How can a small helical protein grip a surface where oily side chains lie among charges and hydroxyl groups? Covering the former releases water, while covering the latter can be costly unless they find new partners. This site on a thioredoxin-like fold domain-containing protein from the DPANN group poses that problem.

Target sequence: MKVKIFTKDECPNCPQAKDIGEKLETEGHNIEYYNISTIDGLTESSFYRIMSTPSILITEDDNKERNAWRSTLPSITEIRKVLAK

Starting minibinder, 70 residues: SNFDDEPFFKKFKNKLLKLSIEELKELQKMLEERLEIYRKQRDSSDEEQERILKKLIEMIREVYEEKAKQ

Predicted complex (target, then binder):
Amino acid sequence: MKVKIFTKDECPNCPQAKDIGEKLETEGHNIEYYNISTIDGLTESSFYRIMSTPSILITEDDNKERNAWRSTLPSITEIRKVLAK
Amino acid sequence: SNFDDEPFFKKFKNKLLKLSIEELKELQKMLEERLEIYRKQRDSSDEEQERILKKLIEMIREVYEEKAKQ
């Protein structure tokens, strides 16, 4: 599974999302960071219907969506439960 | 350049090819709404994002039109 973290510049809650990503990386999870101001981030967010930041998405390795938090950040415990399945 | 972005557009198109016509139309509607958000903002940095979104919307239309011929 992959955790995709969507951010932008001038994003008050994006540091919290990046902190979640850093903690999950230390646990050995695959974390991808996307800035929606870049073409890579804009195309990725567009495909997954990400309209705001921060957002967190869990996909299978083939990029099929499994879980998404598009409005408010989840707890890291919520994310860990999905990753354990 | 505008078209140094080709690897990202190709990646996007490959994902679109796996979607149904209904899914493609829903995604197109969402991207049209996203484009309107950028147009209402008066930030000059958004012009590049608008151009990219217009290209993505066009690609979606091309894909579902091709699927509809089959």

All structures and binding changes here are computed from modelled interfaces, not measured. Each variant is compared with its parent, the best design so far. Mutations are always in the binder, and target residues are marked as such.

Problem 1. Does F9Y/K15P/R34L reduce predicted binding to the target?

Solution. Yes, greatly. In the parent, F9 rests on target I39, K15 pairs with target E44 and lies against target F47, and R34 hydrogen-bonds to target S45 and S46. The variant cannot be placed reliably. Proline removes a charge and may break helix 1, and leucine cannot replace arginine's hydrogen bonds, but no mutation can be singled out.

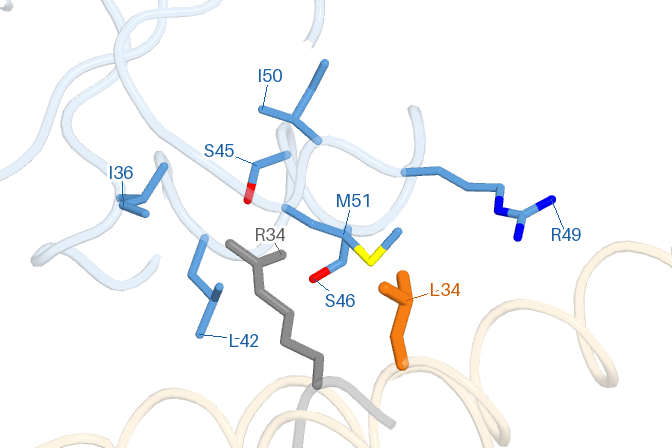
R34L near target S45, S46 and M51, with the old side chain gray, the new one orange and target residues blue. Dashes in these pictures mark polar contacts in a single prediction; some don't hold up in repeat predictions, and the text doesn't count them.

Problem 2. Say what F12T does to the modelled interaction.

Solution. It loosens it severely. F12, on helix 1, meets the ring of target F47, and with threonine no dependable binding arrangement emerges. A short, polar side chain probably cannot cover that hydrophobic surface.

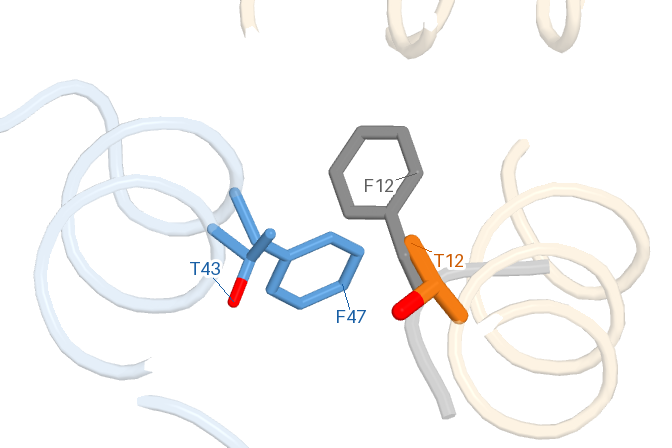
F12T overlaid on the parent's pose, with target T43 and F47.

Problem 3. Rate K67T for predicted binding: helps, hurts, or neutral?

Solution. Hurts. Neither residue at this helix 3 position keeps in touch with the target, so the contacts do not explain the loss.

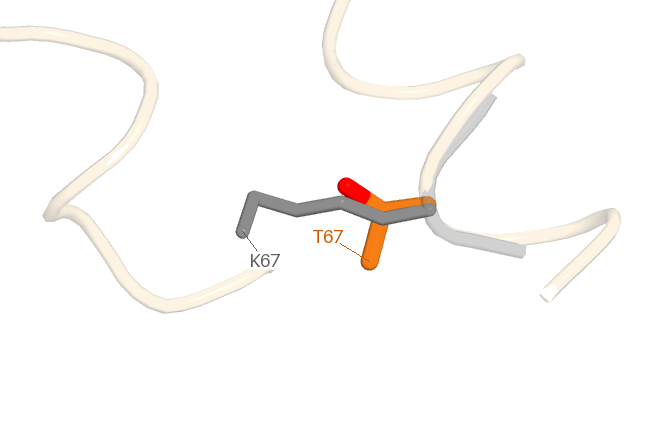
K67T, with no target residue close enough to draw.

Problem 4. Does F12H reduce predicted binding?

Solution. Yes, sharply. Where F12 lay against target F47, histidine leaves the binder's placement uncertain. An aromatic ring alone seems insufficient, perhaps because this one is smaller and more polar.

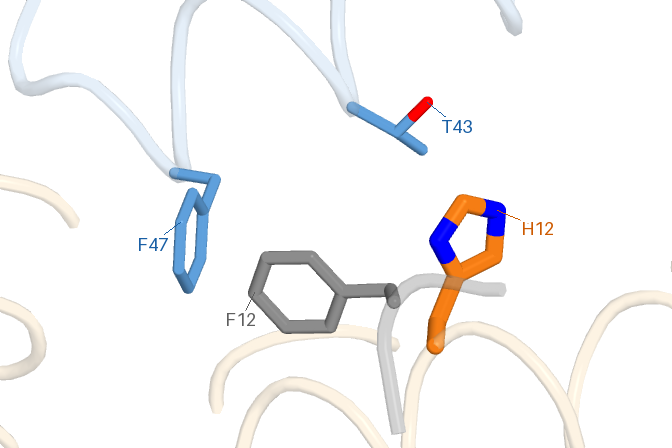
F12H overlaid on the parent's pose, beside target T43 and F47.

Problem 5. Say what D5I/K15Y/I37F does to the modelled interaction.

Solution. It weakens it greatly. In the parent, D5 touches target I39, K15 forms a salt bridge with target E44, and I37 has no lasting partner. The variant yields no trustworthy complex. Tyrosine cannot keep the salt bridge, which may matter, although the other mutations could also be responsible.

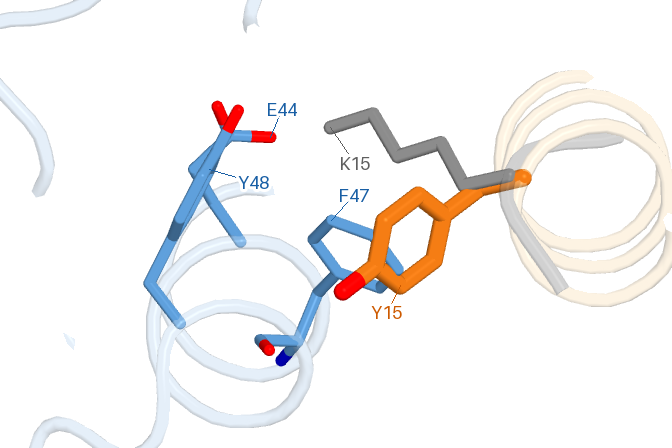
K15Y overlaid on the parent's pose, with target E44, F47 and Y48.

Problem 6. Rate L31W for predicted binding: helps, hurts, or neutral?

Solution. Hurts badly. L31, on helix 2, sits against target S46, and the variant finds no convincing fit. Tryptophan's double ring is probably too bulky for this space.

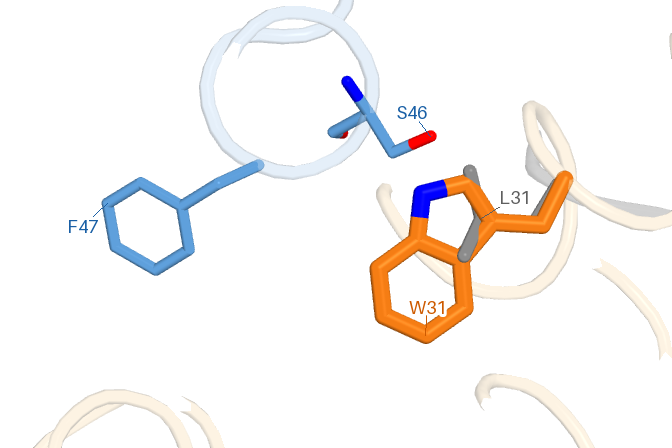
L31W overlaid on the parent's pose, near target S46 and F47.

Problem 7. Does M30F reduce predicted binding?

Solution. No, it increases it. M30, on helix 2, touches target S46, R49 and M51, and F30 retains the contacts with R49 and M51. A rigid, flat ring may suit those long side chains better than flexible methionine does. Elsewhere, L16 reaches target F47, and K15 is no longer near the like charge of target K4. This variant becomes the parent.

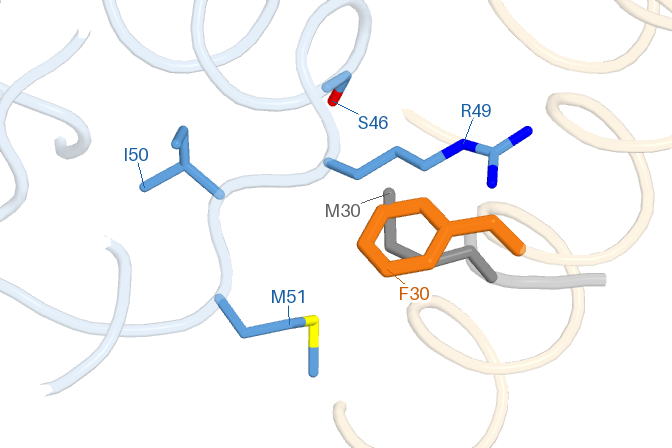
M30F among target S46, R49, I50 and M51.

Problem 8. Say what F12I/K18N/E26Q does to the modelled interaction.

Solution. It loosens it greatly. I12 still meets target T43 and F47, but N18 gives up a glancing contact with target D62, and Q26 loses the salt bridge to target R49. The bridge from K11 to target E44 also disappears. Lost charge pairing and a smaller side chain at position 12 may both contribute.

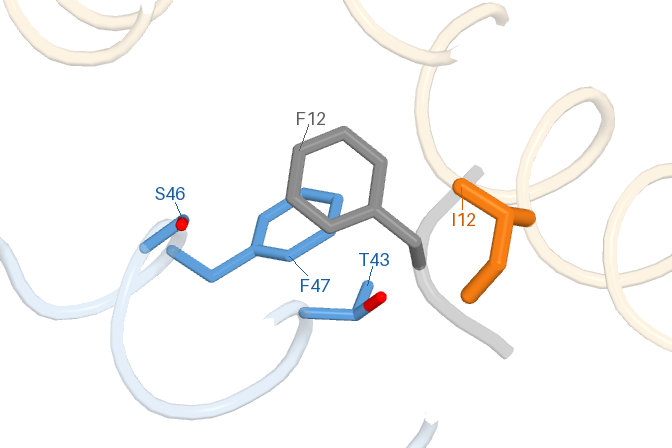
F12I with target T43, S46 and F47.

Problem 9. Rate F9V for predicted binding: helps, hurts, or neutral?

Solution. Hurts. F9 extends from helix 1 to target I39 and T43, which valine seems too short to reach. F8 picks up target T43 and E48 picks up target I39, apparently without making up the loss, while K11 comes near the positive charge of target K4.

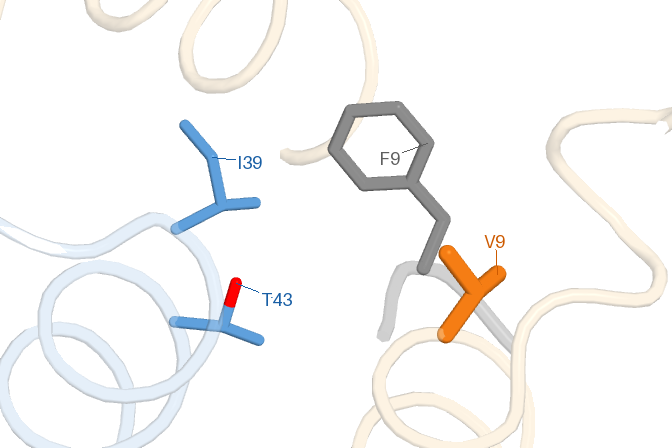
F9V beside target I39 and T43.

Problem 10. Does K69A reduce predicted binding?

Solution. No, it holds. Neither lysine nor alanine engages the target from this end of helix 3. The parent is kept.

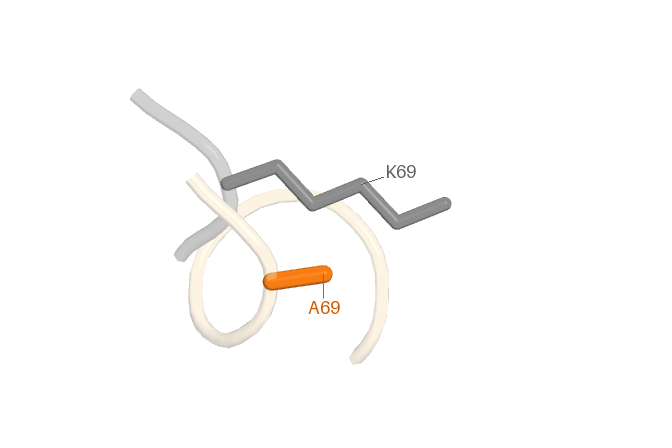
K69A, with no target residue near enough to show.

Problem 11. Say what D5E does to the modelled interaction.

Solution. It tightens it. Both acids lie against target I39 from helix 1, so the contacts show no clear cause. Glutamate's extra methylene might fit the isoleucine better, or its greater helix propensity might steady the binder. D5E is carried forward.

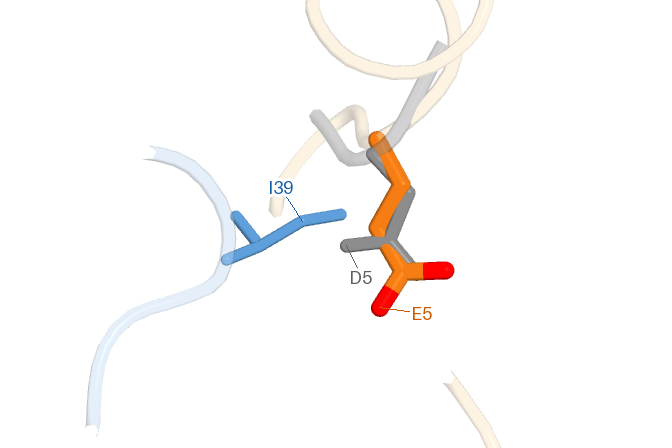
D5E next to target I39.

Problem 12. Rate K11E for predicted binding: helps, hurts, or neutral?

Solution. Hurts. K11, on helix 1, forms a salt bridge with target E44, whereas E11 hydrogen-bonds to target N63. That bond is probably poor compensation for reversing a charge beside an acidic patch.

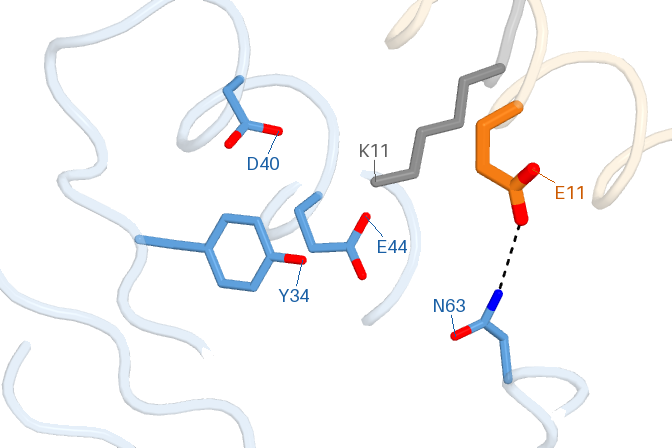
K11E with target D40, E44 and N63.

Problem 13. Does L27D reduce predicted binding?

Solution. Yes, it reduces it. This helix 2 position trades a hydrophobic contact with target F47 for a salt bridge to target R49. Helix 1 contacts shift too: E5 leaves target I39, and F8 moves from target I39 and D40 to target T43 and F47. The new charge pair seems worth less than the packing it disturbs.

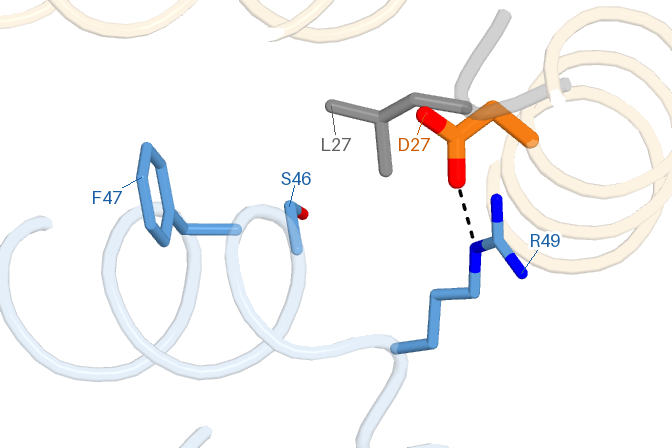
L27D near target S46, F47 and R49.

Problem 14. Say what E5Y/L19V/L56H does to the modelled interaction.

Solution. It loosens it. Y5 stays on target I39, and V19, in a loop, stays on target F47. On helix 3, H56 keeps leucine's contact with target T43, adds target L42 and hydrogen-bonds to target S46. However, R34 loses its own bond to that serine, and F9 leaves target I39. Histidine may compete with R34, though its effect is not isolated.

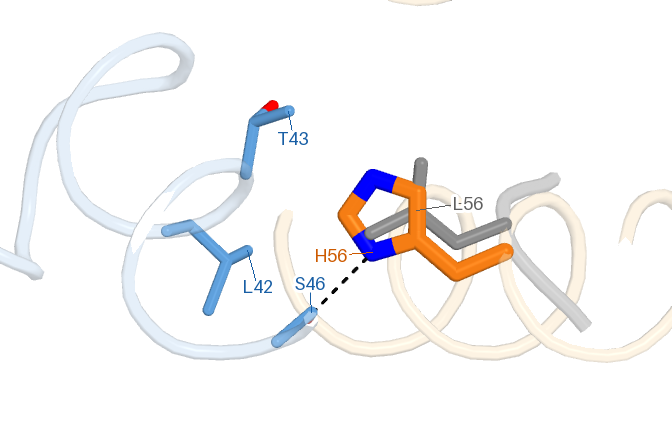
L56H against target L42, T43 and S46.

Problem 15. Rate I37V for predicted binding: helps, hurts, or neutral?

Solution. Neutral. Shortening this helix 2 side chain removes a contact with target M51, which apparently contributes little. The parent retains I37.

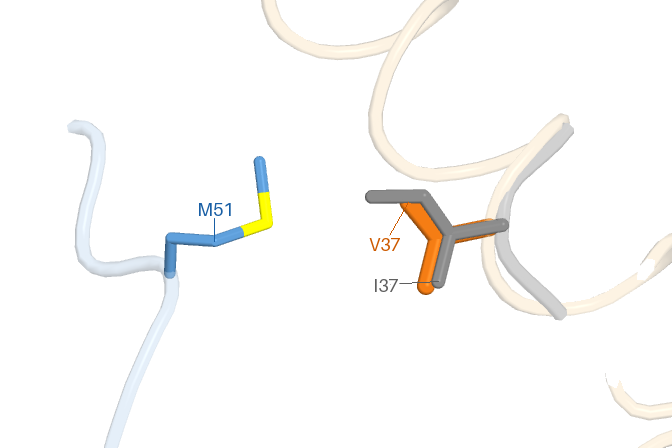
I37V beside target M51.

Problem 16. Does L16A/E26R/E48W reduce predicted binding?

Solution. No, it increases it. On helix 3, E48 has no regular partner, whereas W48 spreads across target S37, T38, I39 and L42. A16, like leucine, only grazes target F47, and R26 replaces a salt bridge to target R49 with a nearby like charge. F30 gains target S46 and I50, and R34 bonds to the backbone of target L42, while F9, F12 and L31 lose some contact. The broad tryptophan ring is a plausible source of the gain, but the credit belongs to the set. All three mutations enter the parent.

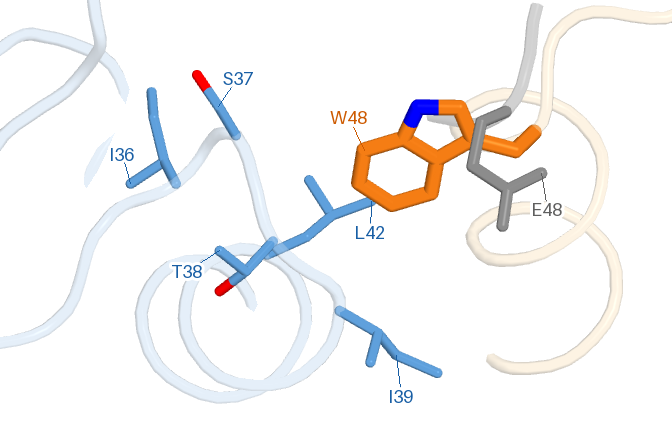
E48W with target S37, T38, I39 and L42.

Problem 17. Say what F12I does to the modelled interaction.

Solution. It loosens it. I12 keeps target F47 and adds target T43, but E5 leaves target I39 and K11 loses its bridge to target E44. Hydrophobicity alone seems insufficient, and phenylalanine's broad, flat shape may seat helix 1 better.

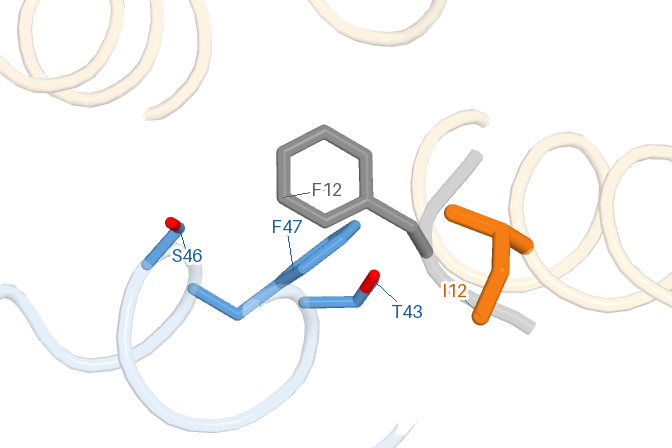
F12I near target T43, S46 and F47.

Problem 18. Rate W48Y for predicted binding: helps, hurts, or neutral?

Solution. Neutral. Tyrosine only brushes target S37 and I39, but F9 regains target I39 and Q49 hydrogen-bonds to the backbone of target S37. These may offset the smaller ring, or tryptophan's wide coverage may not be essential. The parent keeps W48.

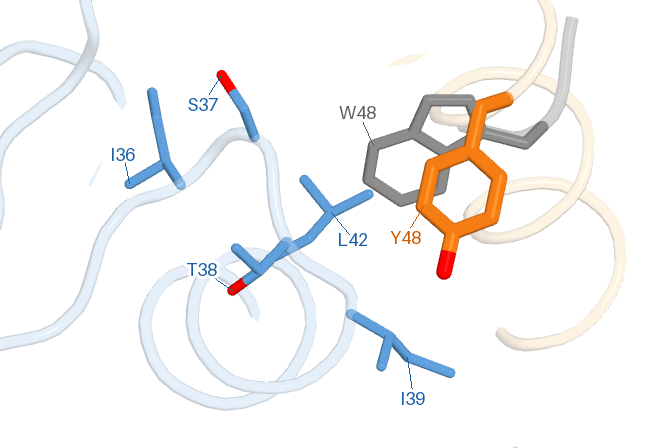
W48Y alongside target S37, T38, I39 and L42.

Problem 19. Does D4E reduce predicted binding?

Solution. No, it holds. This loop position keeps its charge and has no persistent target partner with either acid. The mutation is not adopted.

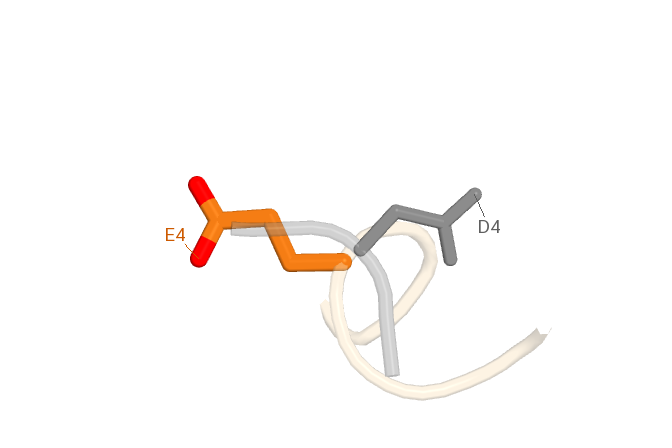
D4E, with no target residue within drawing range.

The best design is the variant from Problem 16. It carries D5E/L16A/E26R/M30F/E48W, has a confidently modelled interface, and is predicted to bind far better than the start.

Final sequence: SNFDEEPFFKKFKNKALKLSIEELKRLQKFLEERLEIYRKQRDSSDEWQERILKKLIEMIREVYEEKAKQ

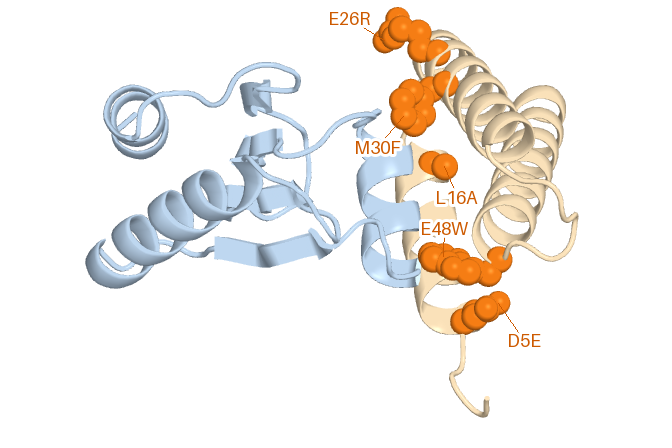
The final complex, with the target pale blue, the binder pale orange and side chains that differ from the start as orange spheres.

The predictions favor a binder that covers the target's hydrophobic side chains with well-fitted nonpolar ones. Target F47 is met by F12, L19 and L27, with phenylalanine preferred at position 12 over every replacement tried. Phenylalanine is also favored over methionine at position 30, against target R49 and M51, and over valine at position 9. Around target I39 and L42 lie F8, I52 and L53, with glutamate preferred to aspartate at position 5, and tryptophan and tyrosine serving about equally at position 48.

The favored design also gives the target's polar groups partners: lysines at positions 11 and 15 for target E44, and arginine at position 34 for target S45, S46 and the nearby backbone, although of these only position 11 is tested alone. The predictions argue against an acid at position 11 or 27, a smaller or polar side chain at 12, tryptophan's bulk at 31 and, for reasons the contacts do not show, threonine at 67.